# Side-Chain Requirements for a Minibinder Against the AbiEii Toxin

A binder that covers greasy side chains interspersed with charged ones must exclude water from the former without leaving the latter unpaired. This is the problem posed by the present site on AbiEii, the nucleotidyl transferase toxin of a bacterial type IV toxin–antitoxin system.

Target sequence: MREIARGPEGLRRELFRETARKMGIHEAIVEKDFWVCAILEVLFSSSEWKTKFVFKGGTSLSKAYGLIERFSEDIDLILDWRELGFLNDEPWKPESNTQKDRFVKDMNPITTSYLRESFVPSFQRELTNCLGPLVQAESHDDGVRIRYPGIFANPAILSWILLEIGPLAGWTPQEKKTITPYAYRYFSAKFKNPSSSVTVITAERTFWEKATIL

Starting binder, a helical protein of 92 residues: GRRRKERLRERIEELLEIFLYLAGKHDNEKDLEDKLNQIDFKNEKEKEAFKKFLKKSFKLFKKIKEKGDPDNFEKYFEIFKEIYEEFLDKLN

All structures and binding effects described here are predicted by computation, and none is measured in a laboratory.

The site centres on a target helix bearing E204, F207, W208, K210 and A211, flanked by a loop bearing L67, I68 and R70. Each trial edits the incumbent, the best design so far, and is compared with it.

## Helix 1 against the target helix

The first trial is L22Y. The binder's L22, in helix 1, packs against the target's A203, E204 and F207. In short, binding is likely to be much worse, and the edit is dropped. No reliable bound arrangement emerges, so there are no new contacts to inspect; plausibly the space fits leucine but not a long, rigid ring.

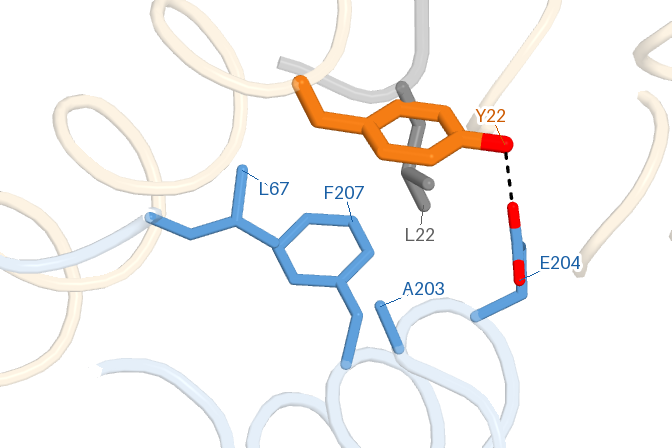
L22Y beside target L67, A203, E204 and F207, with the old side chain in gray, the new one in orange and target residues in blue. Only one of the repeated predictions is pictured each time, with dashes for its possible hydrogen bonds; some don't hold up in repeat predictions, and the text doesn't count them.

The next trial combines L22R, at the same position, with I39V, in a binder loop where isoleucine rests on target R205 and W208. The pair amounts to a large predicted downgrade and is rejected. Again the binder cannot be placed with confidence. Arginine could in principle pair with E204, but burying its charge beside F207 is probably costly. The valine's share is unknown.

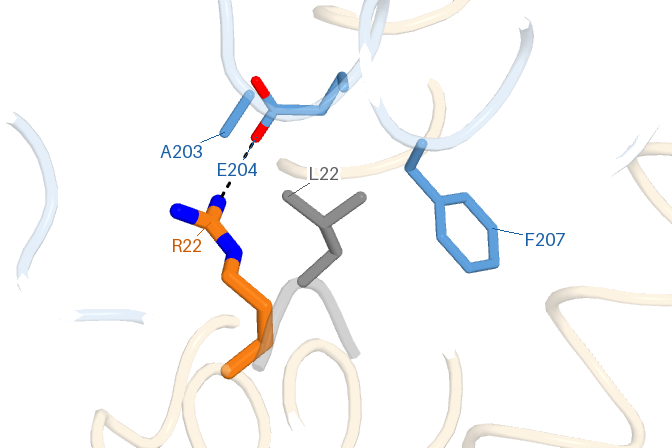
L22R with target A203, E204 and F207.

## Helix 4 near A211

F87Y adds a hydroxyl to a helix 4 ring that lies against target A211 and T212. The binder bearing it is predicted to hold the target better than the incumbent does, and replaces it. Tyrosine keeps the packing on A211 and forms a hydrogen bond to T212, suggesting that the hydroxyl adds a polar partner without sacrificing the ring's fit.

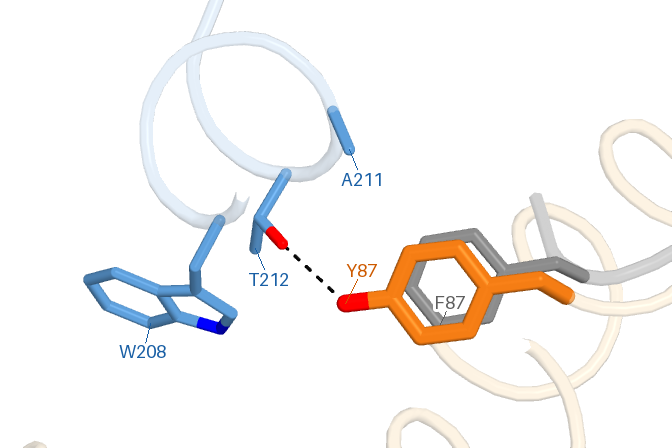
F87Y with target W208, A211 and T212.

L88I alters the neighbouring leucine, which only grazes target A211. With isoleucine in place, modelled binding is much as before, and leucine stays. The new side chain packs on target L214, a peripheral contact that apparently adds little.

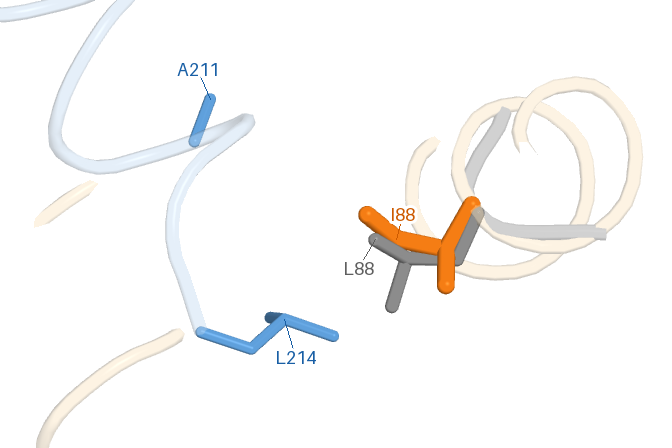
L88I with target A211 and L214.

## Helix 1 along the flanking loop

Y21L removes a helix 1 ring that leans on target L67. The prediction marks it a loser for binding, and it is discarded. Leucine still meets L67, but binder K25 gives up its salt bridge to target E204 and settles against L67 too. New contacts from binder R11 to the target's I213 backbone and binder E14 to target R70 do not compensate. The tyrosine may help to position its neighbours.

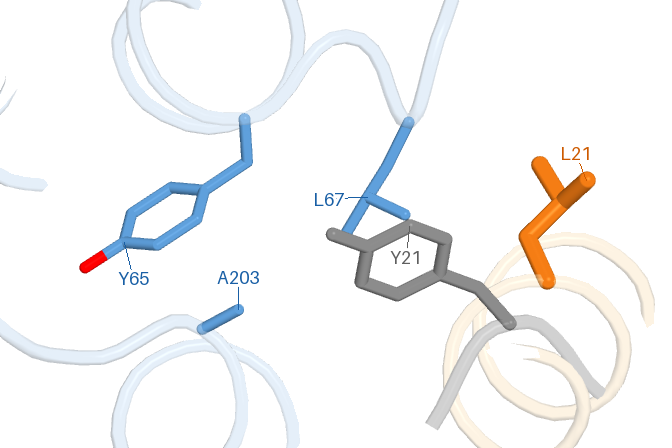
Y21L with target Y65, L67 and A203.

E10Q and R11N together neutralise two charges early in helix 1. E10 has no lasting target contact, while R11 hydrogen-bonds to the backbone of target K210. The short verdict is likely better binding, and both edits enter the incumbent. Q10 packs on target R70, N11 has no persistent partner, and binder E17 gains a hydrogen bond to the target's I68 backbone. The new contacts may help, as may removing a positive charge near K210, but neither edit can be credited alone.

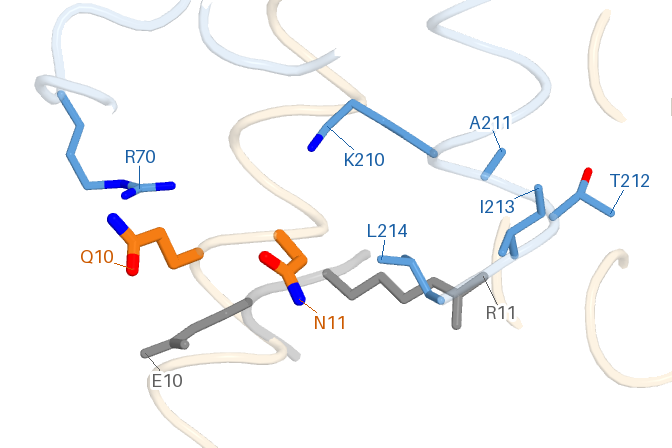
E10Q and R11N with target R70 and K210 through L214.

L15I and L54I exchange two leucines for their isomer. L15 packs on target F207, K210 and A211, whereas L54, in helix 3, merely brushes F207. The pair is a predicted downgrade and is not kept. I54 packs on F207, but I15 loses K210, and binder E14 and E17 lose their contacts with target I68. Branching close to the backbone at position 15 may unseat helix 1, although the edits are not separated.

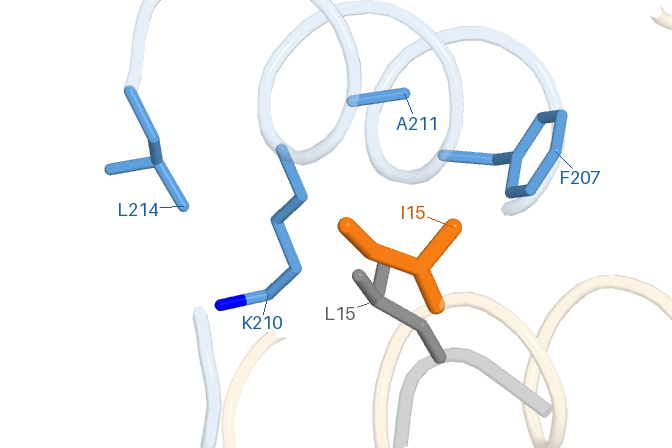
L15I with target F207, K210, A211 and L214.

E14D is next tried with F41Y. E14 packs on target I68 and forms salt bridges to R70 and K210; F41, in the binder's loop, lies on target W208. This variant is expected to bind about as well as the incumbent, which stands. D14 retains I68 and R70 but loses K210, Y41 scarcely reaches W208, and binder Q38 leaves target P173. Either both edits matter little or their effects cancel.

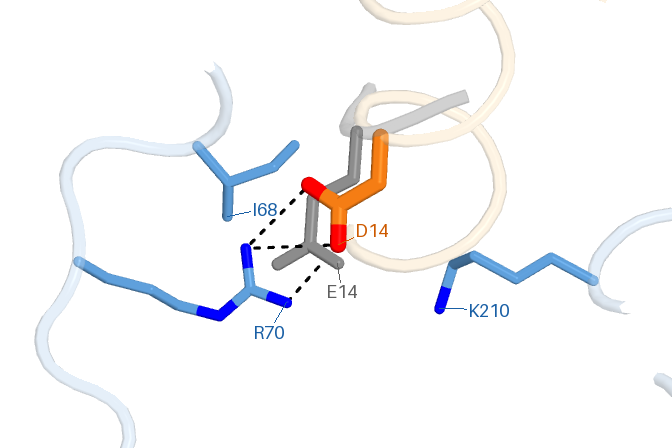
E14D with target I68, R70 and K210.

E17R reverses the charge of a helix 1 residue that packs on target L67 and hydrogen-bonds to the I68 backbone. With the edit made, predicted binding is essentially unchanged, and glutamate is retained. Arginine only skims L67 and lacks the hydrogen bond, while binder D40 comes near the like-charged target E90. The glutamate's contacts therefore seem dispensable.

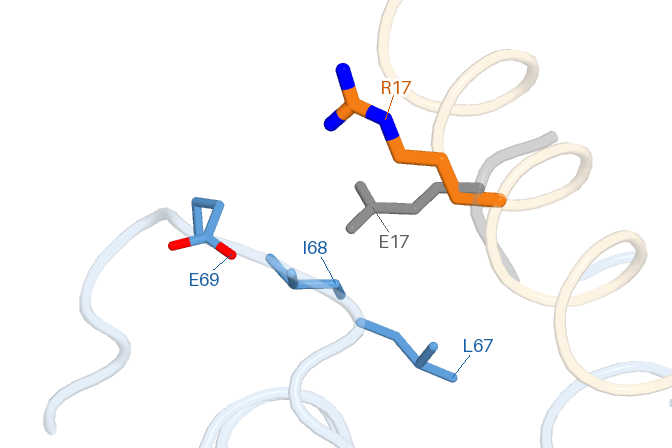
E17R with target L67, I68 and E69.

## The loop over W208 and the face of helix 1

Y21M and I39F are introduced together. In this incumbent Y21 rests on target Y65 and L67, and I39 on target R205 and W208. The pair counts as a loser for modelled binding and is set aside. F39 extends to target P173 and E204, and binder D40 pairs with R205. However, M21 keeps only L67, binder E14 and E17 release I68, and binder K25 again abandons E204, this time for Y65 and L67. The resemblance to Y21L suggests that losing the ring is responsible.

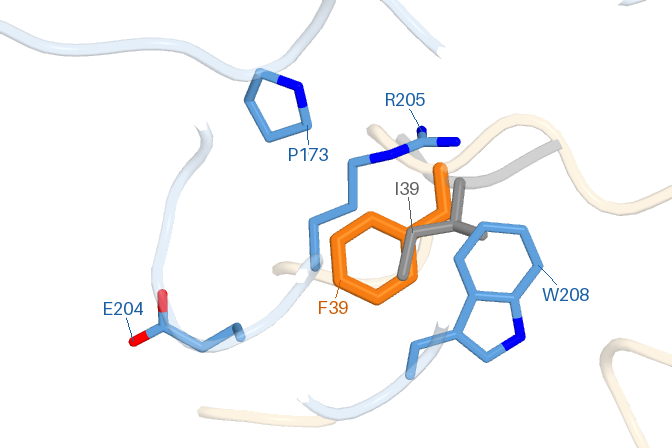
I39F with target P173, E204, R205 and W208.

Q38W enlarges a loop residue that touches target P173. In brief, binding is likely unchanged, and the incumbent stays. Tryptophan spreads across target P173, E204, R205 and W208, yet binder Y87 loses A211 and T212, and binder E17 loses its hydrogen bond. The gain in the loop may be offset by these losses elsewhere.

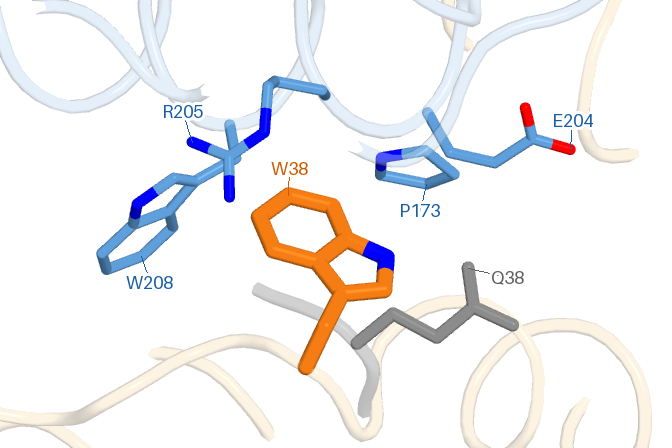
Q38W with target P173, E204, R205 and W208.

L15V and L22H change both helix 1 leucines that flank target F207: L15 also contacts K210 and A211, and L22 also contacts A203 and E204. They represent a severe predicted downgrade and are rejected. No dependable complex is obtained. Valine may leave a cavity, and histidine, like tyrosine and arginine before it, brings a polar group of different shape into leucine's space. Either could contribute.

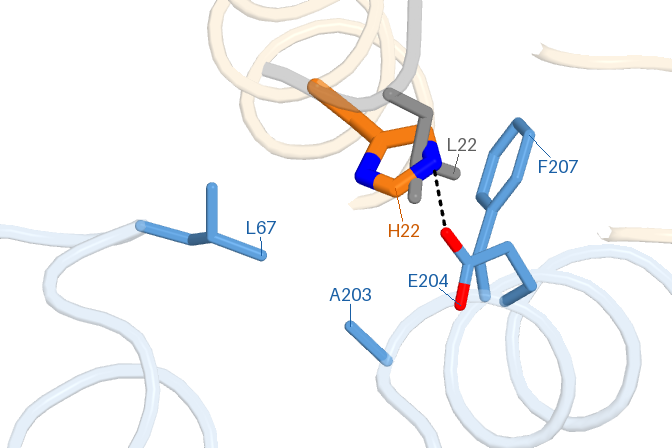
L22H with target L67, A203, E204 and F207.

E17S shortens the glutamate that contacts target L67 and I68, and its companion F19Y adds a hydroxyl to a ring lying on target F207. The binder bearing both is predicted to hold far less well than the incumbent and goes no further. S17 makes only glancing contact with L67, and Y19 still packs on F207, so the contacts do not explain so large a loss. Since E17R is tolerated, a buried hydroxyl at position 19 is suspect, though serine may also weaken the helix.

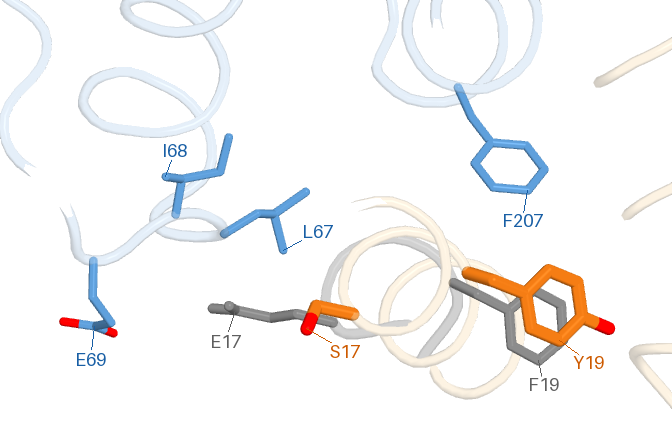
E17S and F19Y with target L67, I68, E69 and F207.

Q10G deletes the side chain that packs on target R70. With glycine in place, the binder is expected to attach more loosely, so glutamine remains. G10 has no stable target contact, and binder E17 loses its hydrogen bond to I68. Both the missing packing and glycine's poor tendency to form helices are plausible causes.

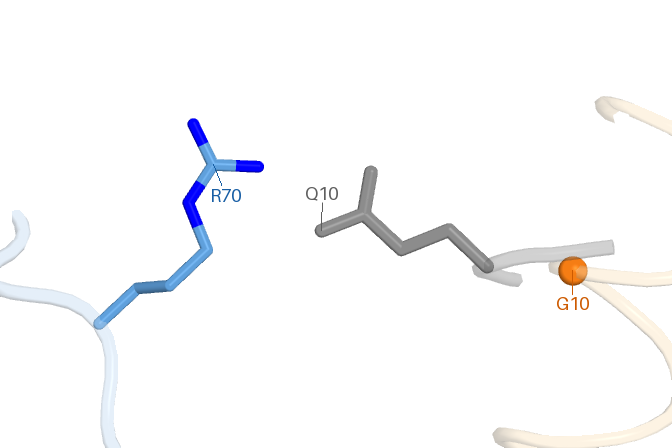
Q10G with target R70.

Q38I places a branched hydrocarbon where the loop glutamine touches target P173. It is best called neutral for predicted binding and is not carried forward. Isoleucine keeps the same contact. Taken with Q38W, this suggests a position largely indifferent to size and polarity.

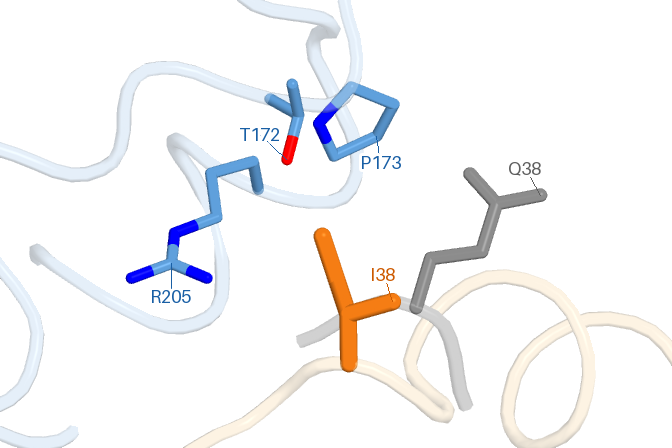
Q38I with target T172, P173 and R205.

## Contacts around R70, F207 and W208

E14D is now made alone, shortening the glutamate that packs on target I68 and bridges to R70 and K210. The short verdict is likely better binding, and this variant becomes the incumbent. Aspartate keeps I68 and R70 but not K210, so added contacts cannot explain the gain; perhaps the shorter side chain gives up less freedom on binding. Because the earlier pairing with F41Y is neutral against the same incumbent, F41Y probably cancels the benefit by loosening the contact with W208.

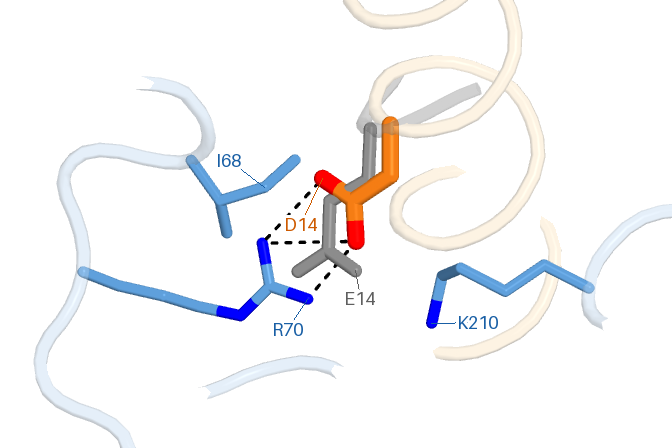
E14D with target I68, R70 and K210.

F19M replaces the ring on target F207, while K51L replaces a helix 3 lysine with no regular target contact. Together they are a predicted upgrade, and both are adopted. M19 packs on F207, and L51 remains uninvolved with the target. Binder D14 now packs on and forms a salt bridge with K210, binder I18 trades K210 for A203, and binder E17 lets go of I68. Flexible methionine may let helix 1 settle more closely, or leucine may stabilise the binder itself; the trial cannot distinguish them.

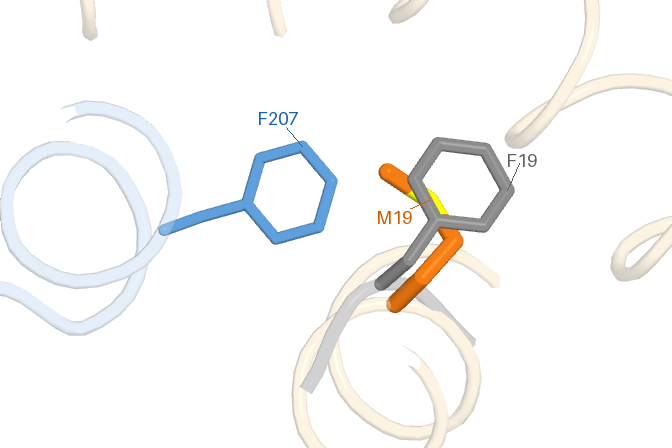
F19M with target F207.

R2L changes an N-terminal residue with no sustained target contact, and I39F again enlarges the loop isoleucine, which here touches only target W208. The binder bearing both is modelled to bind about as well as the incumbent, so neither is kept. L2 finds no partner, while F39 adds target P173, E204 and R205. Binder E46 gains T212, and binder F50 and Y87 gain contacts with A211, but binder Y84 loses A211 and binder Q38 loses P173. The contacts appear merely redistributed, which supports Y21M as the liability in the earlier pairing.

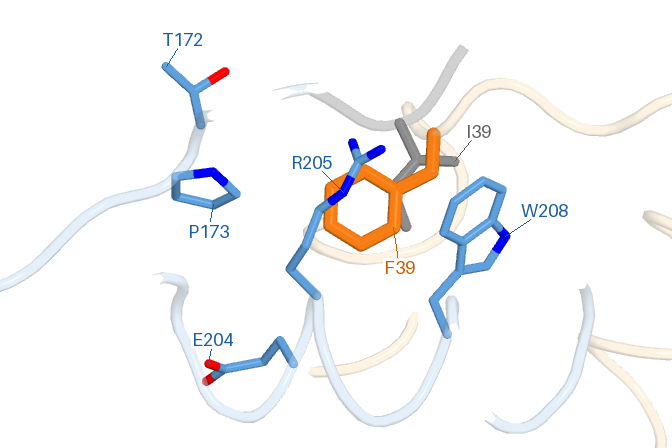
I39F with target T172, P173, E204, R205 and W208.

## What the target asks of a binder

The best design overall carries E10Q, R11N, E14D, F19M, K51L and F87Y. It is predicted to bind far better than the starting design, with a confidently modelled interface.

Final sequence: GRRRKERLRQNIEDLLEIMLYLAGKHDNEKDLEDKLNQIDFKNEKEKEAFLKFLKKSFKLFKKIKEKGDPDNFEKYFEIFKEIYEEYLDKLN

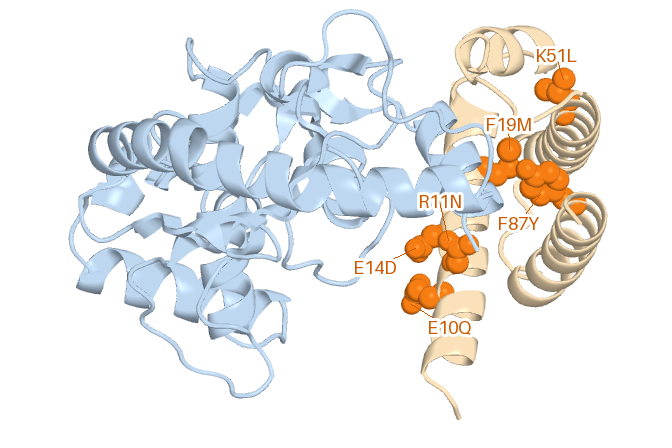
The final complex, with the target in pale blue, the binder in pale orange and side chains that differ from the start as orange spheres.

The predictions favor a closely fitted nonpolar shell around target F207, formed by binder L15, I18, M19 and L22 with F50, F53, L54 and F80. Leucine is preferred at 22 and probably at 15, and methionine suits 19. Target W208 is covered by binder I39, F41 and F50, with phenylalanine apparently better than tyrosine at 41.

Around this core, the predictions favor tyrosine at 21 against target Y65 and L67, and tyrosine at 87, whose hydroxyl reaches T212. The basic target residues R70 and K210 suit a short acid at 14, supported by neutral amides at 10 and 11; in the final model, N11 hydrogen-bonds to K210. Binder K25 answers the target's acidic E175 and E204.

Positions 17, 38 and 88 tolerate some substitution, but extra bulk at 38 or 39 brings no predicted gain. The changes to avoid are bulky or polar replacements at 22, loss of the ring at 21 and glycine at 10, and, less certainly, β-branched residues at 15 and hydroxyls at 19 or 41.